User: The target is a ribosomal protein/NADH dehydrogenase domain-containing protein from Saccharomycetales.

Target sequence: MSKYVLPKAVKEIRFHLSQVAEASTPLRNFLVSSYPTLHKNNPALPILIREAQSAKPTVFVRFEKGVEVKKDLNGLDKSQIEGELKNLLGI

Starting nanobody, numbered sequentially along the chain: QVQLQESGGGLVQAGGSLRLSCTTSGFTISDNTLSWFRQAPGEEREFVGAIMGSGGMTYYADSVKGRFTISRDNAKNTFYLQMNSLKTEDTAVYYCAADGLDYDTGRAHKYWGQGTQVTVSS

Predicted starting complex, target first:
């Protein structure tokens, strides 16, 4: 069974993080390990990663009909980030 | 308008090397995730690898790790796929893609190039 096969209702994922700040290290590590699988299993899905020096670790998911949800990932470790992302994506 | 154009495909013998280029316009490549996909006849398009963000971190599918390298030249708005130790199973149409903002809608969008054929002969 393929990991990270997302519901068709998910239309975009956007990650915001800092390329340098320690607060973003867990999200950065999560993306290093999971981004290839996300792309592999959802090749049509736009997954945008935005880096800025002062950005706090955050994920946005857009669904059908323009519904967008946001989750602050600050303070979470890698496994907590995975759990929150799965919750947000309904997987 | 965002556009991506692949070049550098062709016929190459197994064990050989080939370098693909993806020239982009209409966005800043350091702000986007840039990726390569490939599609063999009768198969679904598969992920090859990506280069991410301003930090330039790279990721590769297991089937190409150690053989393929992605790089970019921000000044030329171009990113590359260096393919070494090519095998006949690498034969496919190779596509570059970008995940970036659609300036008309303000939403993320995946943009695709037209594809370039790579044929690896034994």
């Amino acid at each position: 069974m393929s990991k990270y096969v997302l519901p068709k209702a998910v239309k975009e994922i956007r990650f915001h993080l800092s390329q340098v700040a320690e607060a973003s290290t867990p999200l950065r590590n999560f993306l290093v390990s999971s981004y290839p699988t996300l792309h592999k299993n959802n090749p049509a899905l736009p997954i945008l990663i935005r880096e800025a020096q002062s950005a706090k670790p955050t994920v946005f998911v857009r669904f059908e009909k323009g519904v967008e949800v946001k989750k602050d990932l600050n303070g979470l470790d890698k496994s907590q980030i995975e759990g929150e992302l799965k919750n947000l994506l309904g997987i | 308008q965002v556009q991506l154009q692949e070049s550098g495909g062709g016929l190459v013998q197994a064990g050989g090397s080939l370098r693909l280029s993806c020239t982009t316009s209409g966005f800043t490549i350091s702000d986007n995730t840039l990726s390569w996909f490939r599609q063999a006849p009768g198969e679904e398009r598969e992920f090859v690898g990506a280069i991410m963000g301003s930090g330039g971190m790279t990721y590769y599918a297991d089937s190409v790790k150690g053989r393929f390298t992605i790089s970019r030249d921000n000044a030329k708005n171009t990113f590359y796929l260096q393919m070494n130790s090519l095998k006949t199973e690498d034969t496919a149409v190779y596509y570059c893609a970008a995940d970036g903002l659609d300036y008309d809608t303000g939403r993320a969008h995946k943009y695709w190039g037209q594809g370039t054929q790579v044929t690896v002969s034994s």

Model: The complexes discussed here are computed models, and every binding outcome is a prediction drawn from them rather than a measurement.

User: What happens with M52->E and S54->Q in the binder's CDR2, plus A108->N in CDR3?

Model: This candidate comes out behind in the prediction, so the starting design remains the running best. Neither can be placed reliably on the target, which leaves no contacts to explain the difference.

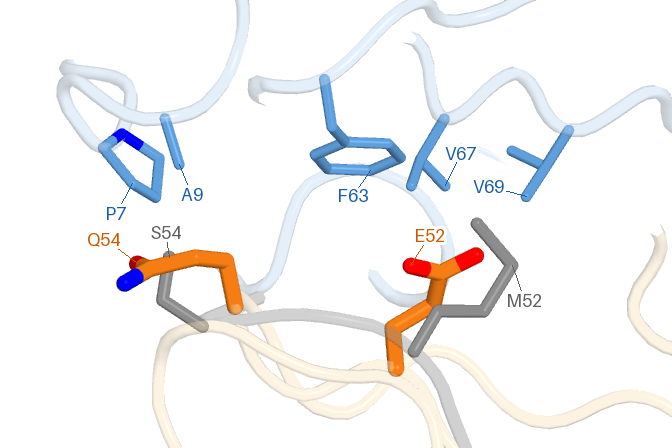
M52->E and S54->Q, with the old binder laid onto the new pose, old side chains gray, new ones orange, and target P7, A9, F63, V67 and V69 blue. These views use one predicted model apiece and draw its polar contacts as dashes; some don't hold up in repeat predictions, and the text doesn't count them.

User: What about S54->H and M57->S, both in CDR2?

Model: The modelled interaction gets stronger, and this becomes the running best. The binder now takes up a defined position, with S57 hydrogen bonding to target strand residue E51 and H54 grazing the same glutamate. A short hydroxyl side chain plausibly suits that acidic neighbor better than methionine, though the two replacements are not tested separately.

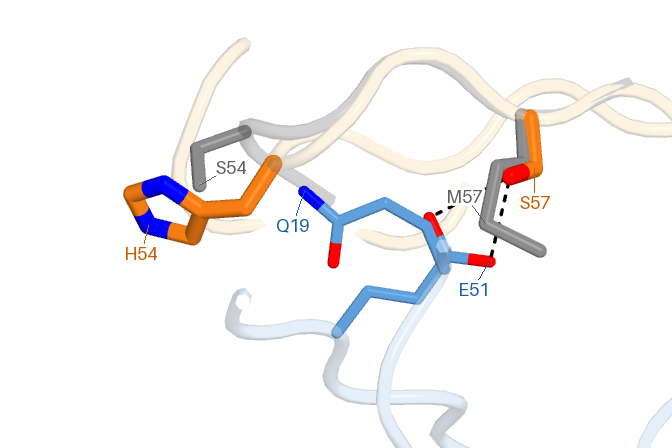
M57->S and S54->H near target Q19 and E51, with the old binder laid onto the new pose.

User: How do L101->T and R107->Y in CDR3 fare?

Model: They are predicted to diminish binding and are dropped. Binder L101 brushes target L48 and R50, whereas threonine reaches only R50. Tyrosine at 107 still rests against target R62 and removes a close pairing of positive charges. The binder also gains packing from M52 to target Y35, and from D99 and A108 to target L48. Much of this looks favorable, so the contacts do not explain the loss.

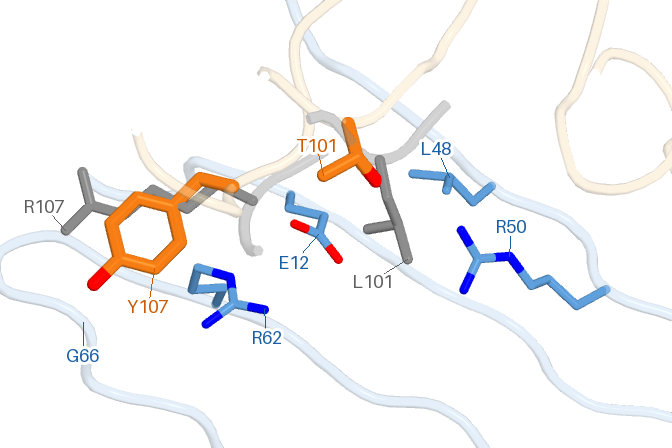
R107->Y and L101->T among target E12, L48, R50 and R62.

User: And S57->M in CDR2, with G100->A and R107->E in CDR3?

Model: This candidate is inferior by the score, and the running best stands. It has no dependable placement, although glutamate at 107 might have been expected to attract target R62. Restoring methionine removes the hydroxyl that suits target E51, a plausible cause, but the charge reversal or the added methyl near target L48 could also matter.

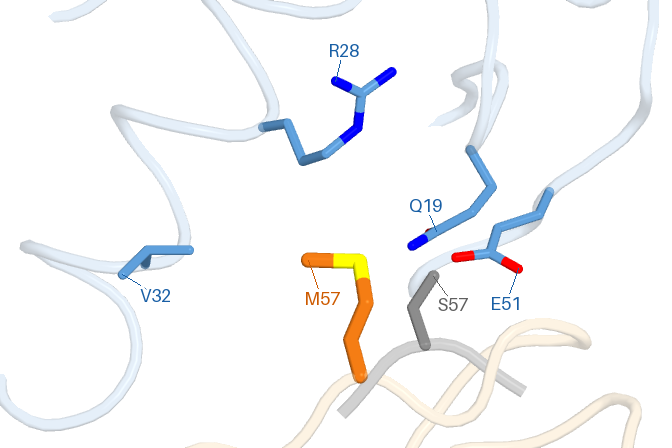
S57->M with target Q19, R28, V32 and E51.

User: What do T33->D in CDR1 and G100->I in CDR3 do?

Model: Together they are predicted to boost binding, and both join the running best. Binder D33 keeps the hydrogen bond that threonine makes to the backbone of target I49. Binder I100 has no consistent partner, whereas glycine lightly meets target L48.

Elsewhere, binder F37, M52 and A108 gain packing against target P43, Y35 and L48 respectively, while binder K110 loses a hydrogen bond to target H39. The benefit may come from a better fit across the interface, and neither replacement can take the credit alone.

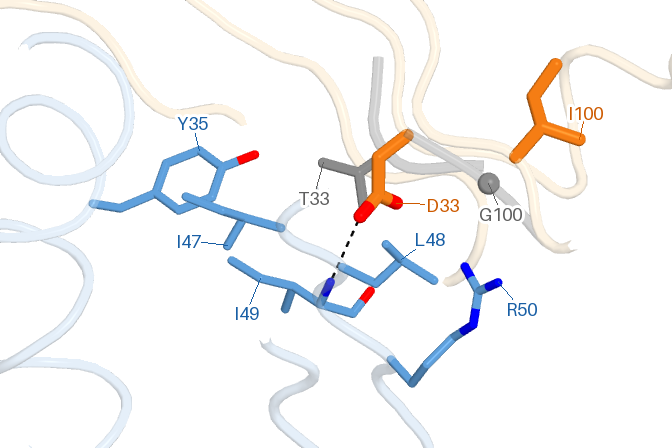
T33->D and G100->I beside target Y35, I47, L48, I49 and R50.

User: Suppose G55->Q in CDR2 is paired with H109->Y in CDR3.

Model: The modelled interaction gets weaker, so neither is kept. Glutamine lies against target Q19 and E51, where glycine only skims E51, and binder position 109 stays in marginal contact with target P46. The added contact brings no net benefit, and the reason is not evident.

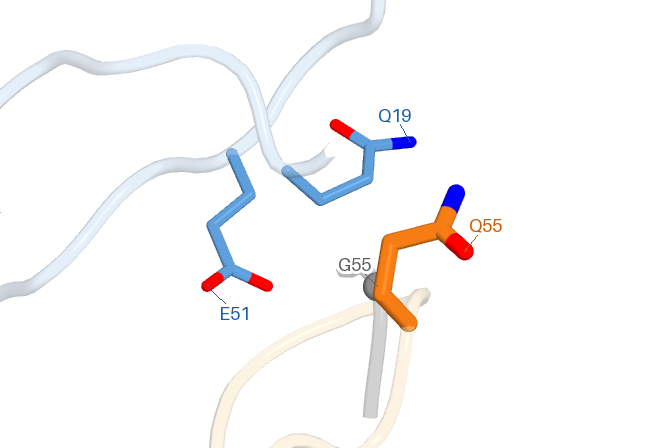
G55->Q next to target Q19 and E51.

User: What about H54->S and G55->A, along with L101->T?

Model: This candidate comes out ahead in the prediction and becomes the running best. Binder H54 only brushes target R50 and E51, but the restored serine sits against E51 and hydrogen bonds to its backbone. Binder A55 fits against target Q19 and E51, while T101 makes only faint contact with target L48 and R50. The backbone of binder A108 also gains a hydrogen bond to target R62.

Small side chains may let this CDR2 turn settle closer to the target strand, although no replacement is isolated here.

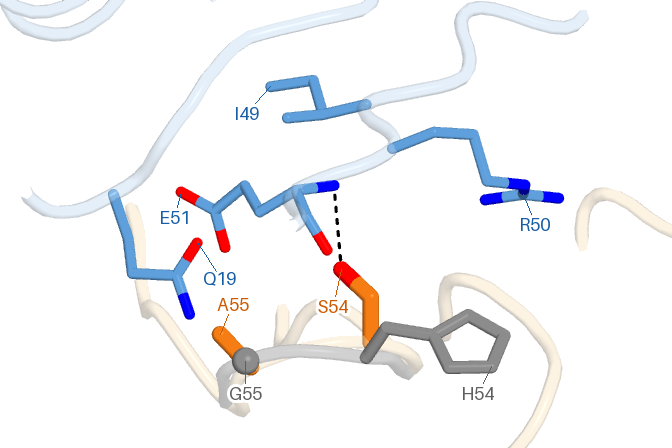
H54->S and G55->A with target Q19, I49, R50 and E51.

User: How does the binder respond to D33->L with D99->I in CDR3?

Model: It is expected to be a much weaker binder, and both are discarded. In the running best, D33 forms a salt bridge with target R50 as well as its bond to the I49 backbone, and binder D99 lies against target P46 and L48. The candidate has no reliable placement. Leucine's side chain can make neither polar interaction of D33, which may be part of the cause.

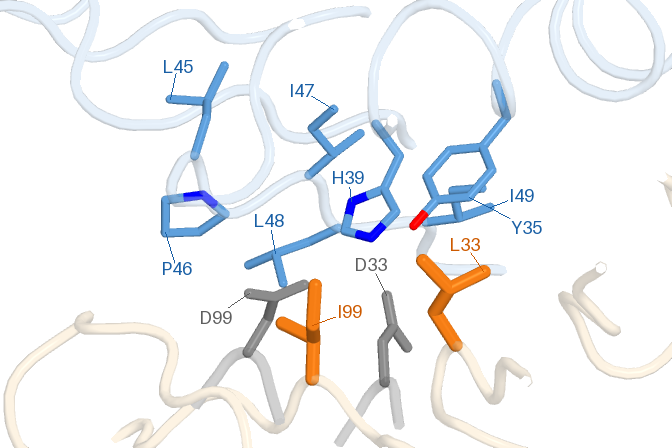
D99->I and D33->L near target Y35, P46, I47, L48 and I49.

User: And D33->M, Y59->M and A108->Y together?

Model: These fall far behind in the prediction, with no trustworthy binding position, and the running best holds. Methionine at 33 gives up the charge that pairs with target R50. In CDR2, the binder loses the Y59 ring that covers target L31, V32, Y35 and I49. Binder A108 fits against target E12, P46 and L48, where tyrosine may be too bulky. Any of these could contribute.

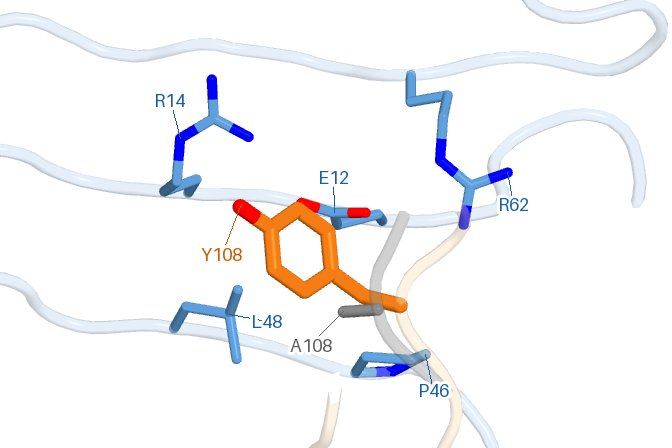
A108->Y near target E12, P46, L48 and R62, with the variant laid onto the earlier design's pose.

User: What comes of A55->V, R107->Y and K110->T?

Model: They are predicted to diminish binding sharply and are not carried forward. In the running best, CDR3's K110 stretches along target loop residues P43, A44, L45 and P46, a span threonine is probably too short to cover. Valine could also crowd target Q19 and E51, and tyrosine changes the partner of target R62. These remain inferences, because the candidate's placement is uncertain.

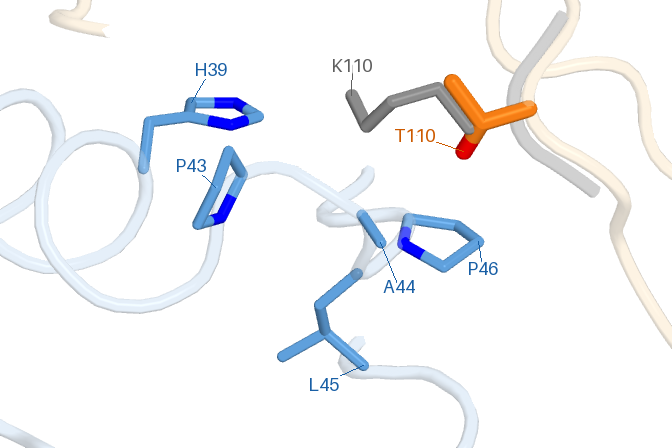
K110->T by target P43, A44, L45 and P46, with the variant laid onto the earlier design's pose.

User: How about T101->Y with A108->N?

Model: The modelled interaction gets much weaker, leaving the running best unchanged. Tyrosine loses threonine's light contacts with target L48 and R50. Asparagine retains the packing at 108 and hydrogen bonds to target E12, but alanine's backbone bonds to target E12 and R62 are gone.

Farther away, binder F47 loses contact with target K40, and binder S54 loses its bond to target E51. Larger CDR3 side chains may therefore shift how the whole binder sits.

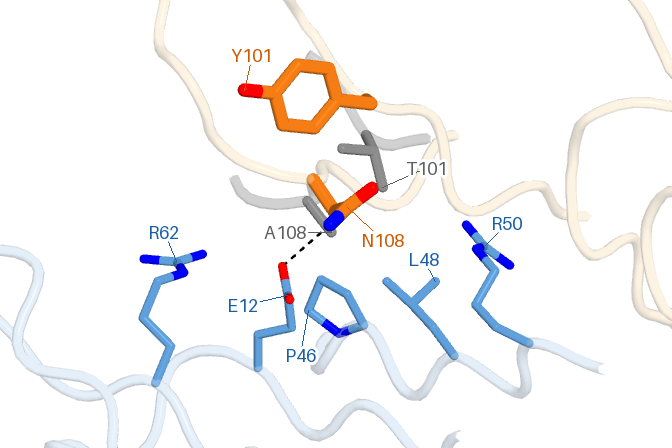
A108->N and T101->Y among target E12, P46, L48, R50 and R62.

User: What is the outcome for D33->L, A55->V and Y59->T?

Model: The candidate is far inferior by the score and is set aside. No convincing arrangement of the complex emerges. It removes the charge facing target R50, adds a branched side chain beside target E51, and puts a small residue where tyrosine covers the target helix around V32 and Y35. Their individual costs cannot be separated.

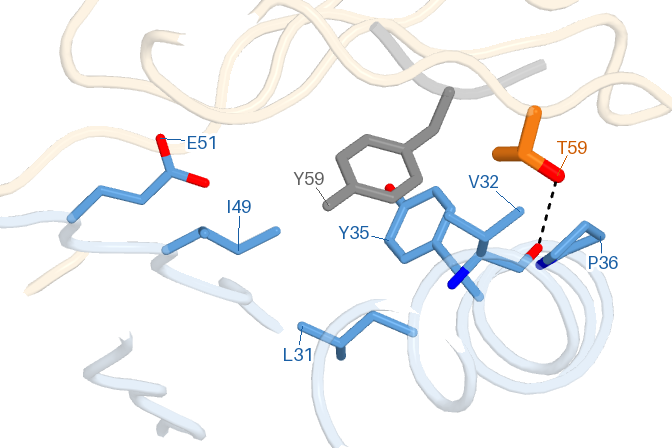
Y59->T with target L31, V32, Y35 and I49.

User: What if CDR1 takes D31->E and D33->S?

Model: That design is expected to bind much more weakly, so the running best stays. Binder S33 bonds to the backbone of target I47 instead of I49, and the salt bridge to target R50 disappears. New hydrogen bonds do form: the binder's E31 backbone and T101 reach target R50, which D31 only grazes, and binder D99 reaches the target I47 backbone.

However, binder S54 loses its bond to target E51, and A55 its packing there. The new bonds apparently cannot make up for the salt bridge and the CDR2 fit.

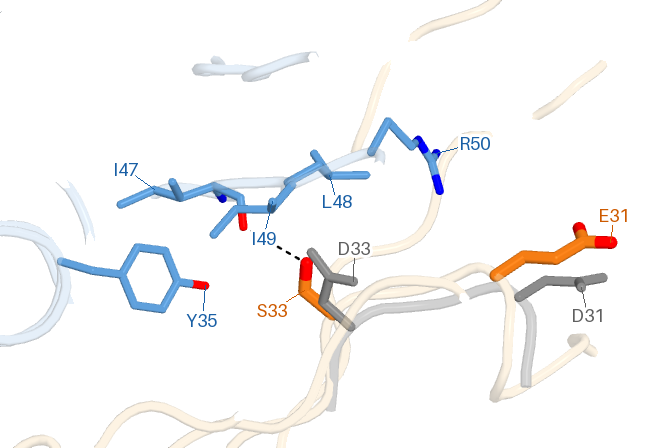
D33->S and D31->E beside target Y35, I47, L48, I49 and R50.

User: And D33->G combined with R107->L and K110->V?

Model: Predicted binding drops steeply, and none is retained. The model cannot settle on a position for this binder. Glycine removes the carboxylate that pairs with target R50, and valine offers less reach than lysine along the target loop from P43 to P46. Whatever relief leucine brings beside the positive charge of target R62 does not rescue the combination.

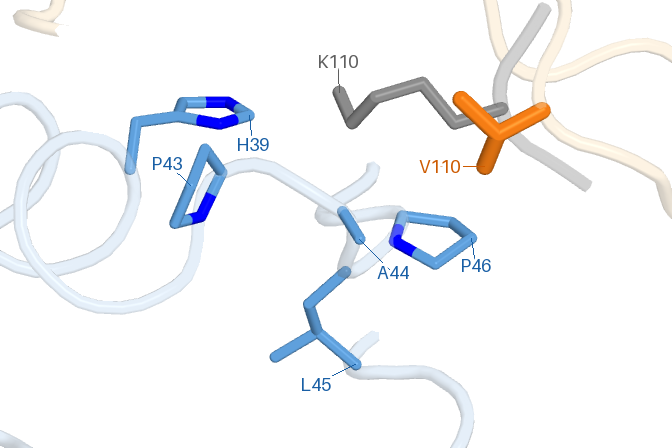
K110->V by target H39, P43, A44, L45 and P46, with the variant laid onto the earlier design's pose.

User: How do S57->F and A108->V compare with the running best?

Model: They come out far behind in the prediction and are rejected. Phenylalanine cannot reproduce serine's hydrogen bond to target E51, and valine adds bulk where the binder's backbone approaches target E12 and R62. Both sites may need small residues, but without a dependable placement that is only an inference.

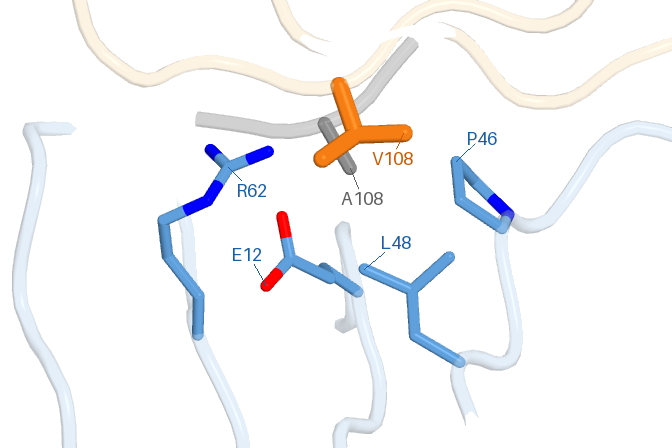
A108->V with target E12, P46, L48 and R62.

User: What about M52->R and S54->N?

Model: A much weaker binder is expected, with no well-defined position on the target, so the running best is unchanged. Binder M52 nestles against target Y35 and I49, a largely nonpolar patch that probably accommodates a charged side chain poorly. Asparagine may also disturb the close approach of binder S54 to the backbone of target E51.

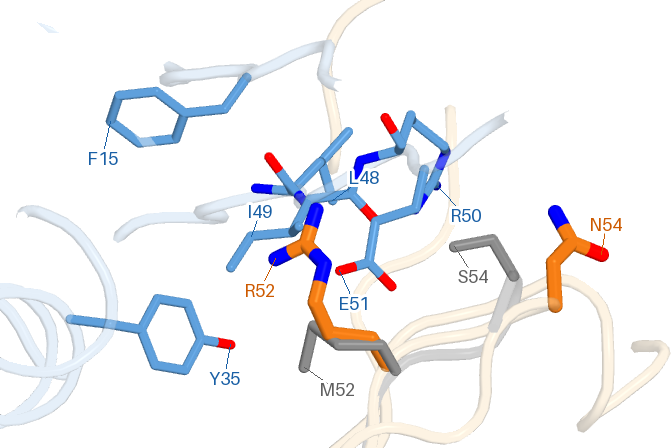
M52->R and S54->N near target Y35, I49, R50 and E51, with the variant laid onto the earlier design's pose.

User: What follows from A50->V in CDR2 and R107->K?

Model: The modelled interaction becomes far weaker, and neither is adopted. Locally little changes: valine still meets target Y35, and lysine, like arginine, holds a positive charge against target R62. Yet binder S54 loses its hydrogen bond to target E51, and A55 no longer rests there. Valine's extra bulk might displace CDR2, but lysine cannot be ruled out as the cause.

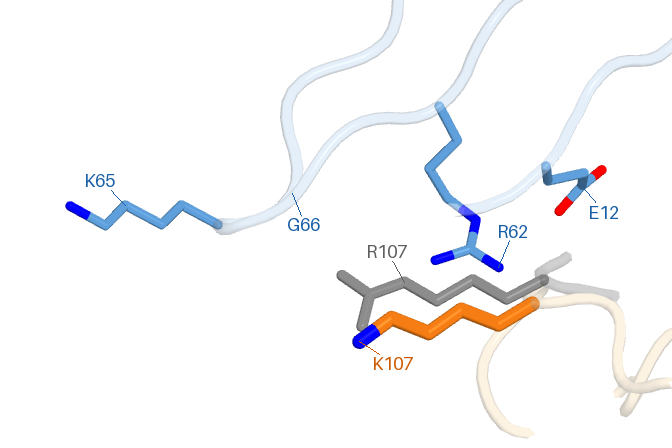
R107->K with target E12, R62, K65 and G66.

User: And M52->Y with R107->K?

Model: By the score this pair is far inferior, so the running best stands. Tyrosine keeps methionine's contact with target I49 but leaves Y35 for E51, to which it hydrogen bonds. Lysine again sits against target R62. The binder loses the S54 bond and A55 packing at target E51, along with D99's packing against target L48.

Tyrosine may compete with its neighbors for E51. However, both candidates containing R107->K lose the same E51 contacts, so that shared replacement could be responsible.

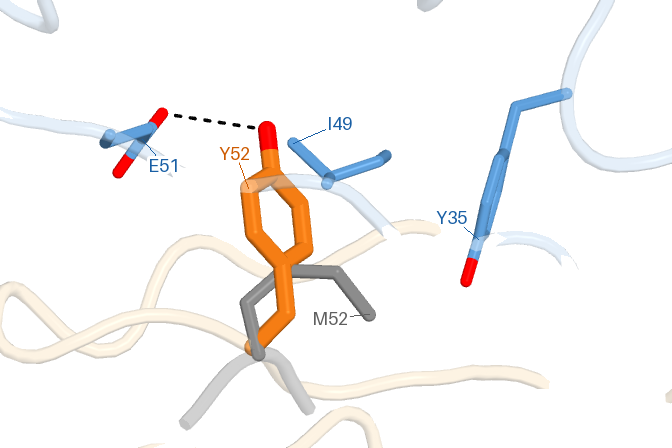
M52->Y beside target Y35, I49 and E51.

User: Which design is best overall?

Model: It carries T33->D, G55->A, M57->S, G100->I and L101->T, with position 54 back to its original serine. It is expected to be a far stronger binder than the start, and its interface is predicted with moderate confidence.

Final sequence: QVQLQESGGGLVQAGGSLRLSCTTSGFTISDNDLSWFRQAPGEEREFVGAIMGSAGSTYYADSVKGRFTISRDNAKNTFYLQMNSLKTEDTAVYYCAADITDYDTGRAHKYWGQGTQVTVSS

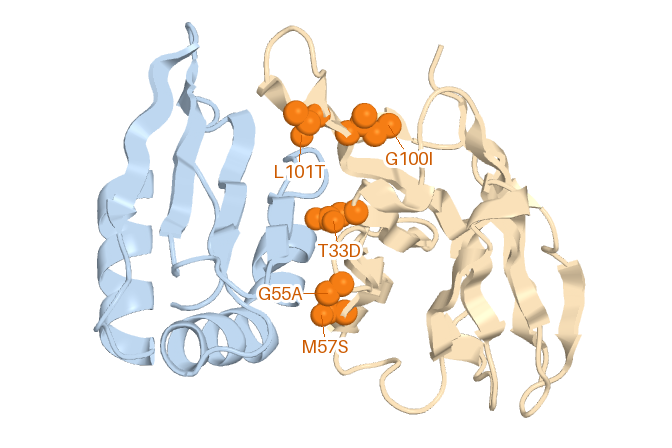
The whole final complex, with the target pale blue, the binder pale orange, and side chains that differ from the start as orange spheres.

User: What does this target want from a binder?

Model: The predictions favor small CDR2 residues around target E51: serines at 54 and 57 for hydrogen bonding, and alanine at 55 for close packing. They also favor aspartate at binder position 33, which engages target R50 and the I49 backbone.

The target helix around Y35 takes nonpolar and aromatic side chains, namely binder A50, M52, Y59 and framework F47, while framework F37 and W112 meet target P43. In CDR3, the favored arrangement has D99 against target P46 and L48, a small A108 whose backbone reaches target E12 and R62, and a long K110 along the target loop.

Since the replacements come in groups, each preference is an inference. With that limit, the predictions argue against removing the binder's D33 charge, enlarging A50, A55, S57 or A108, putting a charge at 52, or shortening Y59 or K110. Binder R107 looks mismatched beside target R62, yet no candidate replacing it comes out ahead. They also disfavor new hydrogen bonds gained at the expense of CDR2's fit against target E51.